# Antibody side chains at the surface of a fungal DUF952 protein

The target is a DUF952 domain protein from Agaricales, an order of mushroom-forming fungi. The site spans helices, strands and loops, and the binder is an antibody Fv, a pair of heavy-chain and light-chain variable domains.

Target sequence: MVAPTYIYKIVPASTPPPDLLPEALPVSDLDKNDGFLHLSTALQIPGTLKRFFADEERVFILRIVYKDVESVVKWENSKGRTPGGVGEEDMYPHIYNGLRLGKNEIESIMEWVNQQGWESAINKATVEGWFVY

Starting Fv: VH: EVQLVQSGAEVKKPGESLKISCKGSGYTFTKYNTGWVRQMPGKGLEWMGLIVPLLDDTEYSPSFQGQVTISADKSITTAYLQWSSLKASDTAMYYCARPGSGERGRSLSWGQGTLVTVSS VL: DIVMTQTPLSSPVTLGQPASISCRSSQSLEYYHGSNLLSWLQQRPGQPPRLLIYEADDRASGVPDRFSGSGAGTDFTLKISRVEAEDVGVYYCMQSFETIRTFGGGTKVEIK

Folding the sequences together gives this model.
């Protein structure tokens, strides 16, 4: 399995990131409960959008350079059953850095629009070279 | 090993103040949240609130907002639950609980409980 | 707040027979990757609660395999395949989908 170049966070448009990023964006209930940030690879984002963001009109996709956070990432499945291999399909990248996701972590942000599914937004971002593994 | 050790049982009168403690050991205190749970005599469990040391943030269940104060002292790895003026209806068993980190709820450690009795 | 509705209130059971406890949430507890943020707790008489099941169907460390959880979304079930004397106590479902957790009302399991 190959380590990703980037890992991503989905933010609903109801809580948009500000133009000037703070030290840390507001933290979701899930991330607060778990004590780490939940992120996804490019391979994992489409499924998450389809299952949990199907009714959203827009989202913001936050892109993080994996190498910049690699030392604080753990690859874990939702069940915690095995030590995770980097980039494995059932393993998700979790950032253990004190719940900070802001100007020092976020490399780029893209707004995606739901057009009877997320396929159009995903394809555009992929063709443009922004949404990559 | 993970341990949550609570302060001893209390017998108080209405109107008195009280601060009970939950000392955590066997883990990095600031990387885990600590919650407080009430169990009134013969009743079920009620989540009172949660302290999130990573964010210096405390969140309360709506029915407990303004009724208690939850705090922590990171230097001695201790969480607190306190009342400024106890009522007879505060008579209950109080537990602290530490949800897991990185295991998404696989572990949930509990203190032994602190019985608080408030009577005239 | 997410409301958790638990049935039955009491479950008297003959030793060695199965028990089944239901829990329903007022909204879906499903999150990333199909994870359902629902736990089951056991409280034996005079003891603190203990975790039995997390994420709807995973047994916590040291929990016997006669305990199993199932369900997704808003409807969840705890089953005890063969009730033993040590299983007497009150069982609670708990959601951790929100920062502020909520519990079901509890089900008392007792030997008849």
């Amino acid at each position: 399995m190959v380590a990703p170049t980037y890992i991503y966070k989905i933010v609903p448009a109801s809580t948009p990131p500000p133009d000037l990023l703070p030290e840390a964006l507001p933290v979701s209930d899930l991330d607060k409960n778990d004590g780490f940030l939940h992120l996804s690879t490019a391979l994992q984002i489409p499924g998450t959008l389809k299952r949990f963001f199907a009714d959203e009109e827009r989202v913001f996709i936050l892109r993080i350079v994996y190498k910049d956070v690699e030392s604080v990432v753990k690859w874990e499945n939702s069940k915690g059953r095995t030590p995770g291999g980097v980039g494995e399909e059932d393993m998700y990248p979790h950032i253990y850095n004190g719940l900070r996701l802001g100007k020092n972590e976020i490399e780029s942000i893209m707004e995606w629009v739901n057009q009877q599914g997320w396929e159009s937004a995903i394809n555009k971002a992929t063709v443009e070279g922004w949404f990559v593994y | 090993e993970v341990q949550l050790v609570q302060s001893g049982a209390e017998v108080k009168k209405p109107g008195e103040s009280l601060k009970i403690s939950c000392k955590g050991s066997g883990y990095t205190f600031t990387k885990y949240n600590t919650g407080w749970v009430r169990q009134m005599p013969g009743k079920g469990l009620e989540w009172m609130g949660l302290i999130v040391p990573l964010l210096d943030d405390t969140e309360y269940s709506p029915s407990f907002q303004g009724q208690v104060t939850i705090s922590a002292d990171k230097s001695i790895t201790t969480a607190y639950l306190q009342w400024s003026s106890l009522k007879a209806s505060d008579t209950a068993m109080y537990y602290c609980a530490r949800p897991g980190s990185g295991e998404r709820g696989r572990s949930l450690s509990w203190g032994q409980g602190t019985l608080v009795t408030v009577s005239s | 707040d997410i409301v958790m509705t638990q049935t039955p209130l009491s479950s008297p059971v003959t030793l060695g027979q199965p028990a089944s406890i239901s829990c329903r949430s007022s909204q879906s507890l499903e999150y990333y990757h199909g994870s359902n943020l629902l736990s089951w707790l056991q409280q034996r008489p005079g003891q603190p609660p203990r975790l039995l099941i997390y994420e709807a169907d995973d047994r916590a460390s040291g929990v016997p395999d006669r305990f199993s959880g199932s369900g997704a979304g808003t409807d969840f079930t705890l089953k005890i395949s063969r009730v033993e004397a040590e299983d007497v106590g009150v069982y609670y479902c708990m959601q951790s989908f929100e920062t502020i957790r909520t519990f079901g009302g509890g089900t008392k399991v007792e030997i008849k």

Numbering runs sequentially along each chain, without a standard antibody scheme. Every structure and outcome here is computed, and none is measured. Each variant is built on and compared with the current lead, initially the starting Fv.

## Heavy-chain asparagine 33 to lysine

Heavy-chain Asn33, in CDR-H1, hydrogen-bonds to the backbone of target Lys32. The mutation to lysine is likely a major setback.

The variant cannot be placed reliably on the target, so its contacts are unknown. Lysine may be too long to replace a short amide against the backbone. Asparagine stays.

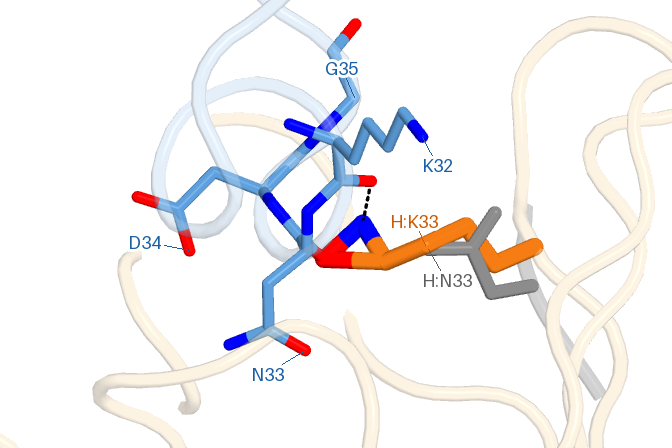
Heavy-chain asparagine 33 (gray) to lysine (orange), with target Lys32, Asn33, Asp34 and Gly35 in blue. Throughout, dashed lines are the polar contacts of just the one model drawn; only those that persist from model to model count as bonds in the text.

## Light-chain glutamate 98 to lysine

Light-chain Glu98, in CDR-L3, hydrogen-bonds through its backbone to target Asn33. The predicted verdict on lysine: a large improvement, making this the current lead.

Lys98 keeps that bond. Elsewhere, heavy-chain Arg106 trades packing on target Gly80 for a salt bridge with Asp34, light-chain Tyr32 meets target Phe53, and light-chain His33 bonds to target Ser40. The local contact does not explain the gain, though positive charge may suit the nearby target Asp29.

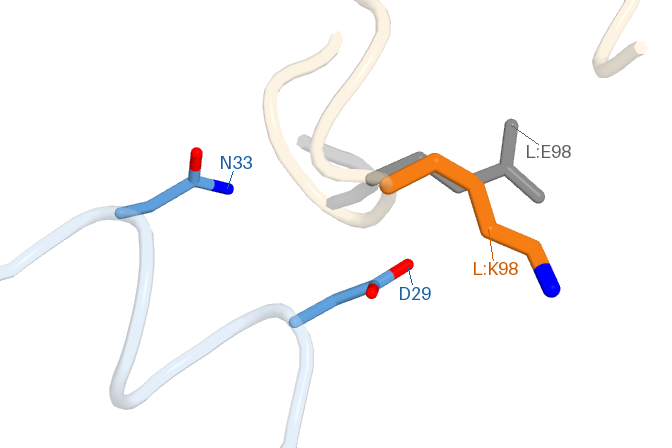
Light-chain glutamate 98 to lysine, with target Asp29 and Asn33.

## Light-chain histidine 33 to glutamate

Light-chain His33, in CDR-L1, rests against target Tyr92 and hydrogen-bonds to Ser40 and, through its own backbone, Ser78. With glutamate, predicted binding gets better.

Glu33 gives up the Ser40 bond but nestles against target His38 and His94, hydrogen-bonding to them. Light-chain Tyr31 also reaches His38. A carboxylate is a good acceptor for histidine donors, which probably explains the gain. The mutation carries forward.

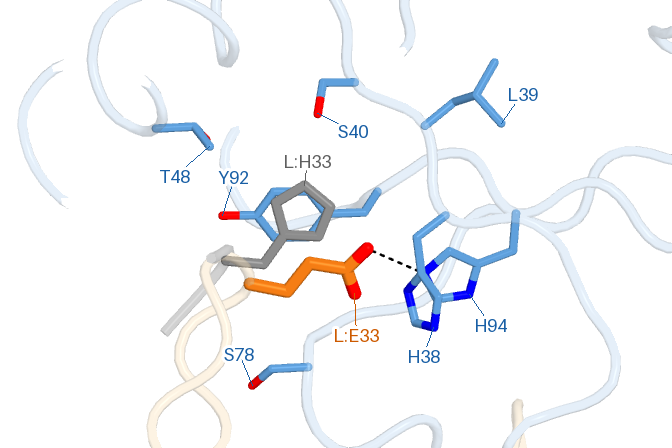
Light-chain histidine 33 to glutamate, with target His38, Ser40, Ser78, Tyr92 and His94.

## Light-chain tyrosine 31 to threonine

Light-chain Tyr31, also in CDR-L1, lies against target Leu30 and His38. If tested, the threonine variant should come out ahead, and it becomes the current lead.

Thr31 touches only Leu30, and heavy-chain Glu103 loses a backbone hydrogen bond to target Glu76. These losses do not explain an improvement. Perhaps a small polar residue fits this loop more comfortably.

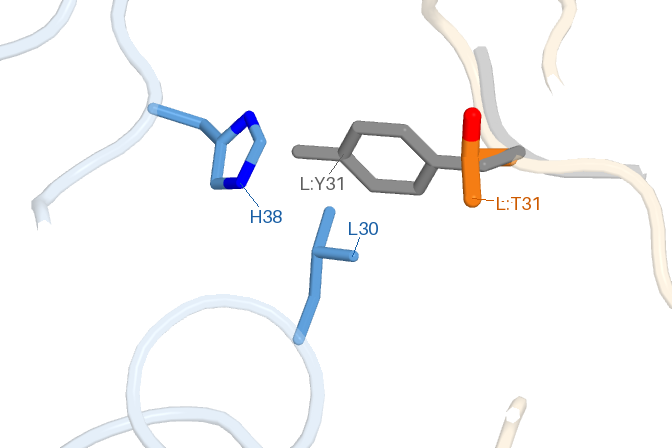
Light-chain tyrosine 31 to threonine, with target Leu30 and His38.

## Light-chain glycine 34 to asparagine

Light-chain Gly34, in CDR-L1, only grazes target Ser78. Asparagine here is likely a wash.

The new amide hydrogen-bonds to target Arg51, and heavy-chain Glu103 regains its bond to target Glu76. Such bonds may merely replace ones made with water. The lead keeps glycine.

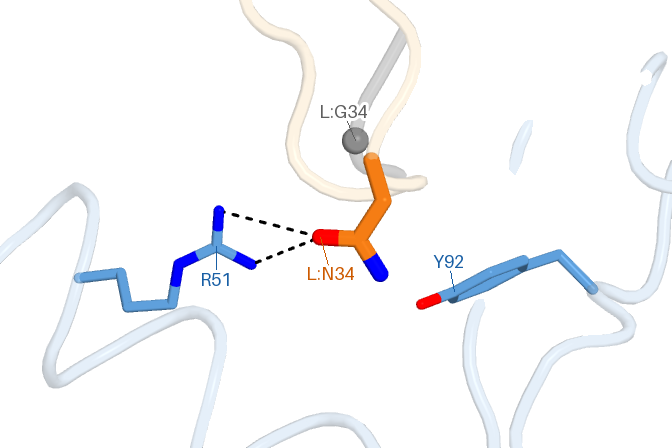
Light-chain glycine 34 to asparagine, with target Arg51 and Tyr92.

## Light-chain glycine 34 to leucine

The same glycine, with its faint touch on target Ser78, now becomes leucine. In summary, the prediction is a neutral change.

Leu34 leans on target Arg51 and Phe52. Since neither polar nor nonpolar contacts help, this position may contribute little, or losing glycine's flexibility may cancel the benefit. Glycine stays.

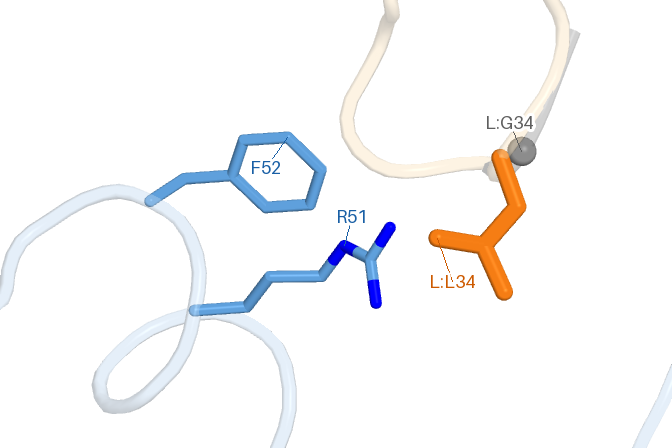
Light-chain glycine 34 to leucine, with target Arg51 and Phe52.

## Light-chain glutamate 33 to aspartate

Light-chain Glu33 hydrogen-bonds to target His38 and His94 and also touches Ser78 and Tyr92. When it comes to aspartate, modelled binding gets much worse.

Asp33 still touches Ser78 and Tyr92 but loses the histidines. Contacts also shift around target Asp34, where heavy-chain Arg104 takes over the salt bridge from Arg106. Aspartate has the same charge but is one carbon shorter, so reach appears essential. Glutamate stays.

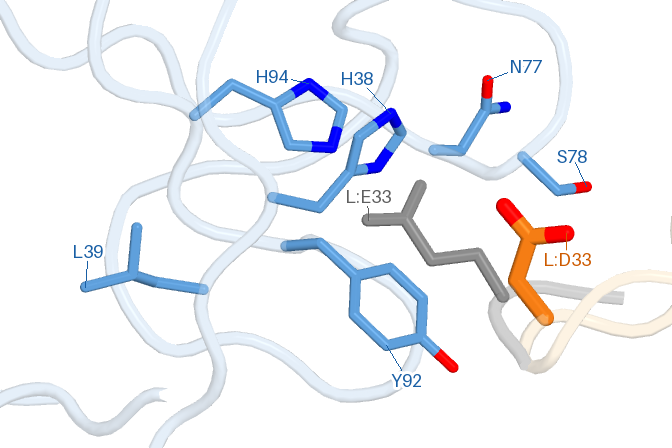
Light-chain glutamate 33 to aspartate, with target His38, Ser78, Tyr92 and His94.

## Heavy-chain leucine 54 to arginine

Heavy-chain Leu54, in CDR-H2, sits against target Gly35, Gly98 and Leu99. Put to a test, arginine should finish behind the current lead.

Arg54 retains only Gly98. At target Asp34, heavy-chain Gly102 gains a backbone hydrogen bond while Ser101 loses its packing. The glycine and leucine patch probably prefers a compact hydrophobic partner to a long charged one, and the lead keeps Leu54.

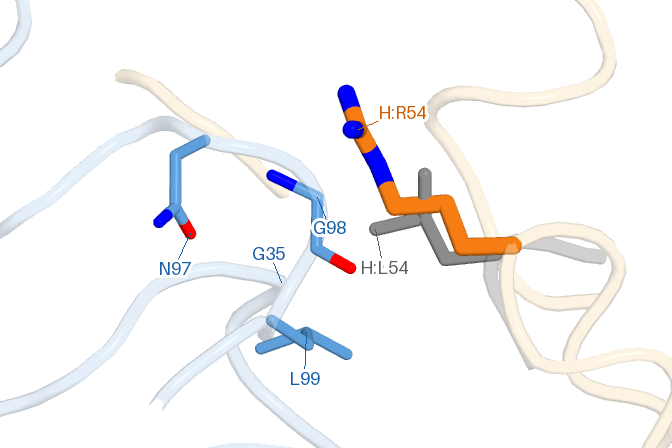
Heavy-chain leucine 54 to arginine, with target Gly35, Gly98 and Leu99.

## Heavy-chain serine 101 to leucine

Heavy-chain Ser101, in CDR-H3, touches target Asp34 and hydrogen-bonds to its backbone. Leucine is likely a setback.

Leu101 contacts target Asp34 and Gly35, but the hydrogen bond disappears, as does the salt bridge from heavy-chain Arg106 to Asp34. Added bulk seems a poor trade for those polar interactions, so serine remains.

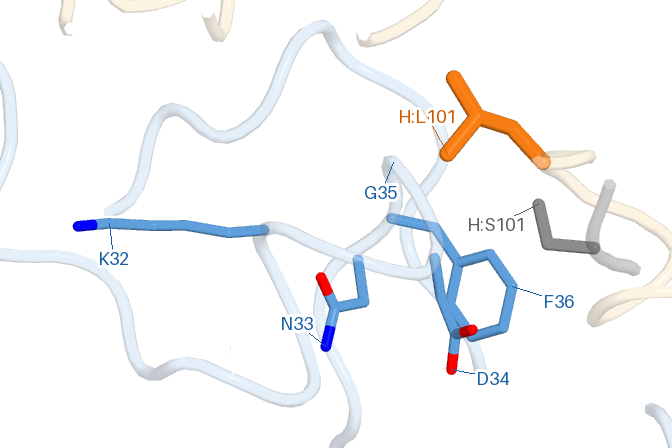
Heavy-chain serine 101 to leucine, with target Asp34, Gly35 and Phe36.

## Light-chain aspartate 58 to glutamine

Light-chain Asp58, in CDR-L2, lies against target Lys79 in a salt bridge. The computed verdict on glutamine: a neutral change.

Gln58 merely brushes target Lys79 and Gly80, and light-chain Asp57 loses its own bridge to Lys79. Heavy-chain Glu59 gains packing on target Lys32, while heavy-chain Glu103 makes a backbone bond to target Glu76, bringing like charges close. The lost bridges may be worth little, or these changes may offset them. The lead is unchanged.

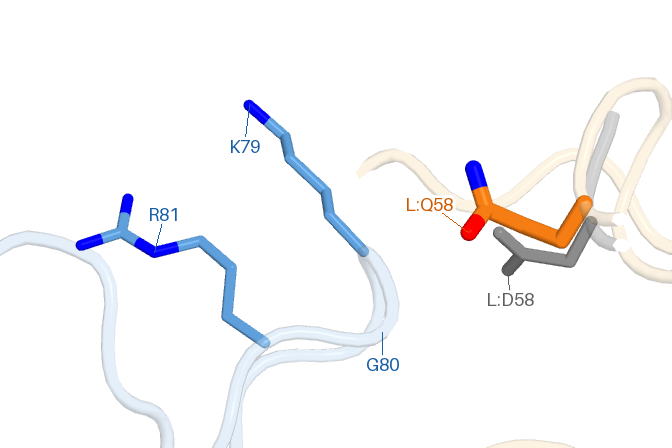
Light-chain aspartate 58 to glutamine, with target Lys79, Gly80 and Arg81.

## Light-chain glutamate 33 to arginine

This mutation reverses the charge of light-chain Glu33, the partner of target His38 and His94. With arginine, binding is expected to get worse.

Arg33 touches target Tyr92 and hydrogen-bonds to Ser40 and the Leu39 backbone. Among other shifts, light-chain Lys98 loses its bond to target Asn33. The new bonds apparently cannot replace those to the histidines, and glutamate is retained.

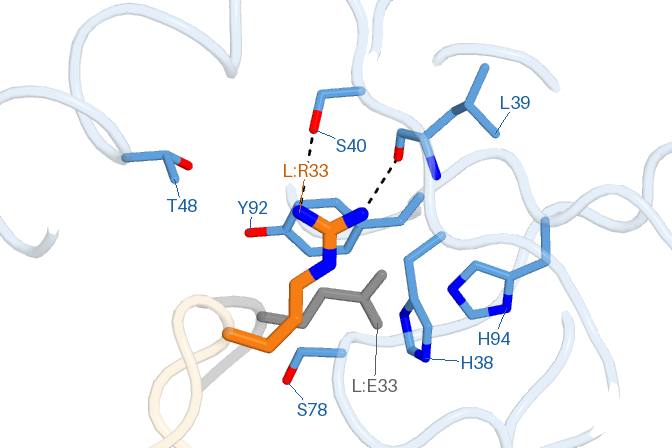
Light-chain glutamate 33 to arginine, with target His38, Leu39, Ser40, Tyr92 and His94.

## Light-chain threonine 31 to valine

Light-chain Thr31 touches target Leu30, and valine swaps its hydroxyl for a methyl. If tested, this variant should trail the current lead.

Val31 still touches Leu30. Heavy-chain Arg106 loses its bridge to target Asp34, and heavy-chain Glu59 gains packing on target Lys32. The local contacts offer no explanation, but threonine's advantage over both tyrosine and valine suggests that small size and polarity matter together. Threonine stays.

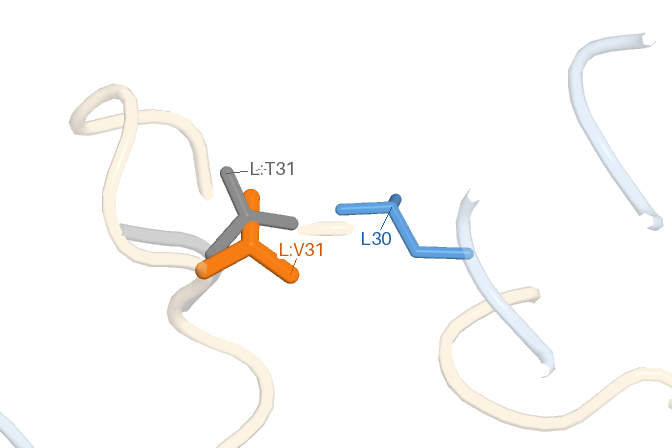
Light-chain threonine 31 to valine, with target Leu30.

## Light-chain glutamate 33 to leucine

Here a nonpolar side chain replaces the carboxylate bonded to target His38 and His94. Leucine is likely a large setback.

Light-chain Leu33 rests on target Leu30 and His38 without hydrogen bonds, and light-chain Lys98 loses its bond to target Asn33. Hydrophobic contact probably leaves the histidines unsatisfied. The mutation is dropped.

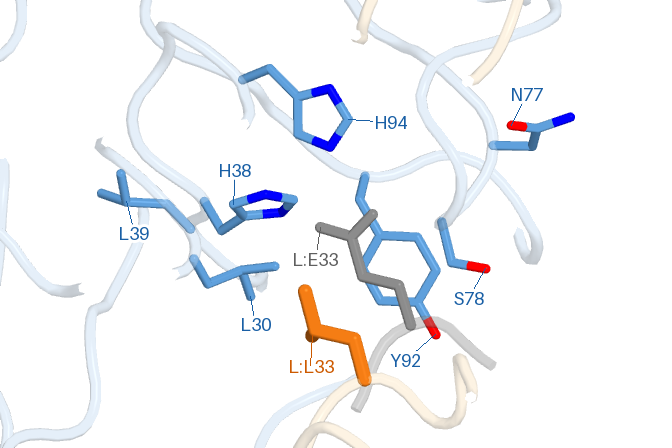
Light-chain glutamate 33 to leucine, with target Leu30, His38 and His94.

## Light-chain glutamate 33 to histidine

Light-chain Glu33, bonded to target His38 and His94, reverts to the starting histidine. The prediction in brief: a large setback.

His33 contacts target His38 and Tyr92 but makes no hydrogen bonds, and the bond from light-chain Lys98 to target Asn33 goes too. The drop exceeds the earlier gain from glutamate, perhaps because light-chain position 31 has since changed. The lead keeps glutamate.

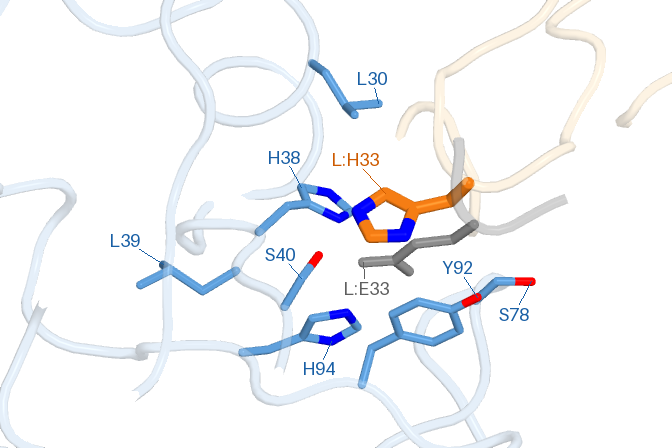
Light-chain glutamate 33 to histidine, with target His38, Tyr92 and His94.

## Light-chain glutamate 33 to isoleucine

Isoleucine puts a branched hydrocarbon where light-chain Glu33 meets target His38, Ser78, Tyr92 and His94. For this mutation, predicted binding gets worse.

Ile33 touches target Leu30 and His38. Light-chain Tyr32 loses contact with target Thr48, and light-chain Lys98 loses its bond to target Asn33. Missing histidine bonds are again the likely cause, though the contacts do not explain why isoleucine costs less than leucine. Glutamate stays.

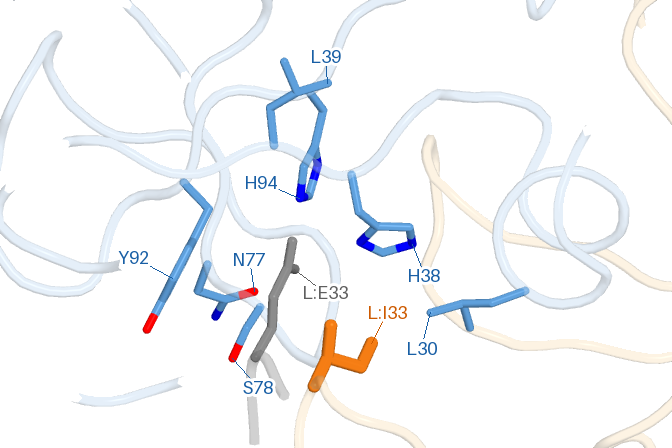
Light-chain glutamate 33 to isoleucine, with target Leu30, His38, Tyr92 and His94.

## The final design and what the target favors

The best design carries three light-chain mutations: glutamate 98 to lysine, histidine 33 to glutamate and tyrosine 31 to threonine. It is predicted to bind far better than the starting Fv, with a confidently modelled interface.

Final Fv: VH: EVQLVQSGAEVKKPGESLKISCKGSGYTFTKYNTGWVRQMPGKGLEWMGLIVPLLDDTEYSPSFQGQVTISADKSITTAYLQWSSLKASDTAMYYCARPGSGERGRSLSWGQGTLVTVSS VL: DIVMTQTPLSSPVTLGQPASISCRSSQSLETYEGSNLLSWLQQRPGQPPRLLIYEADDRASGVPDRFSGSGAGTDFTLKISRVEAEDVGVYYCMQSFKTIRTFGGGTKVEIK

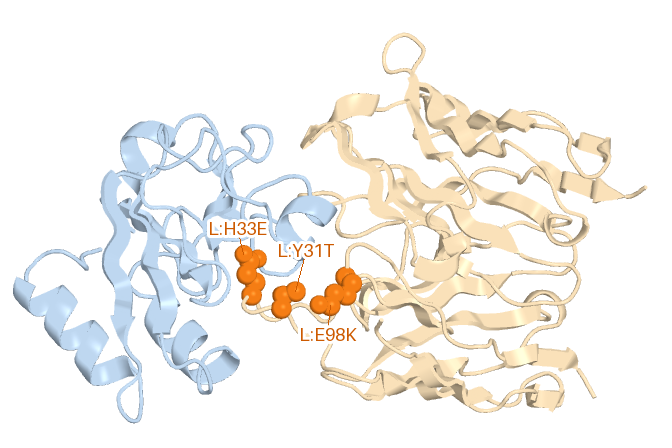
The final complex, with the target pale blue, the binder pale orange and side chains that differ from the start as orange spheres.

On the light chain, the predictions favor glutamate at 33, with the reach to hydrogen-bond to target His38 and His94. Aspartate, histidine, arginine and hydrophobic replacements all fall short. They also favor small, polar threonine at light-chain 31 beside target Leu30, and lysine over glutamate at light-chain 98.

On the heavy chain, they favor short polar residues, Asn33 and Ser101, against the target backbone at Lys32 and Asp34. Heavy-chain Leu54 supplies hydrophobic packing against target Gly35, Gly98 and Leu99.

Extra contacts at light-chain 34 and the salt bridge at light-chain 58 make little predicted difference. The changes to avoid are long, positively charged side chains at heavy-chain 33 and 54, hydrophobic bulk at heavy-chain 101, and losing the glutamate that reaches the target's histidines.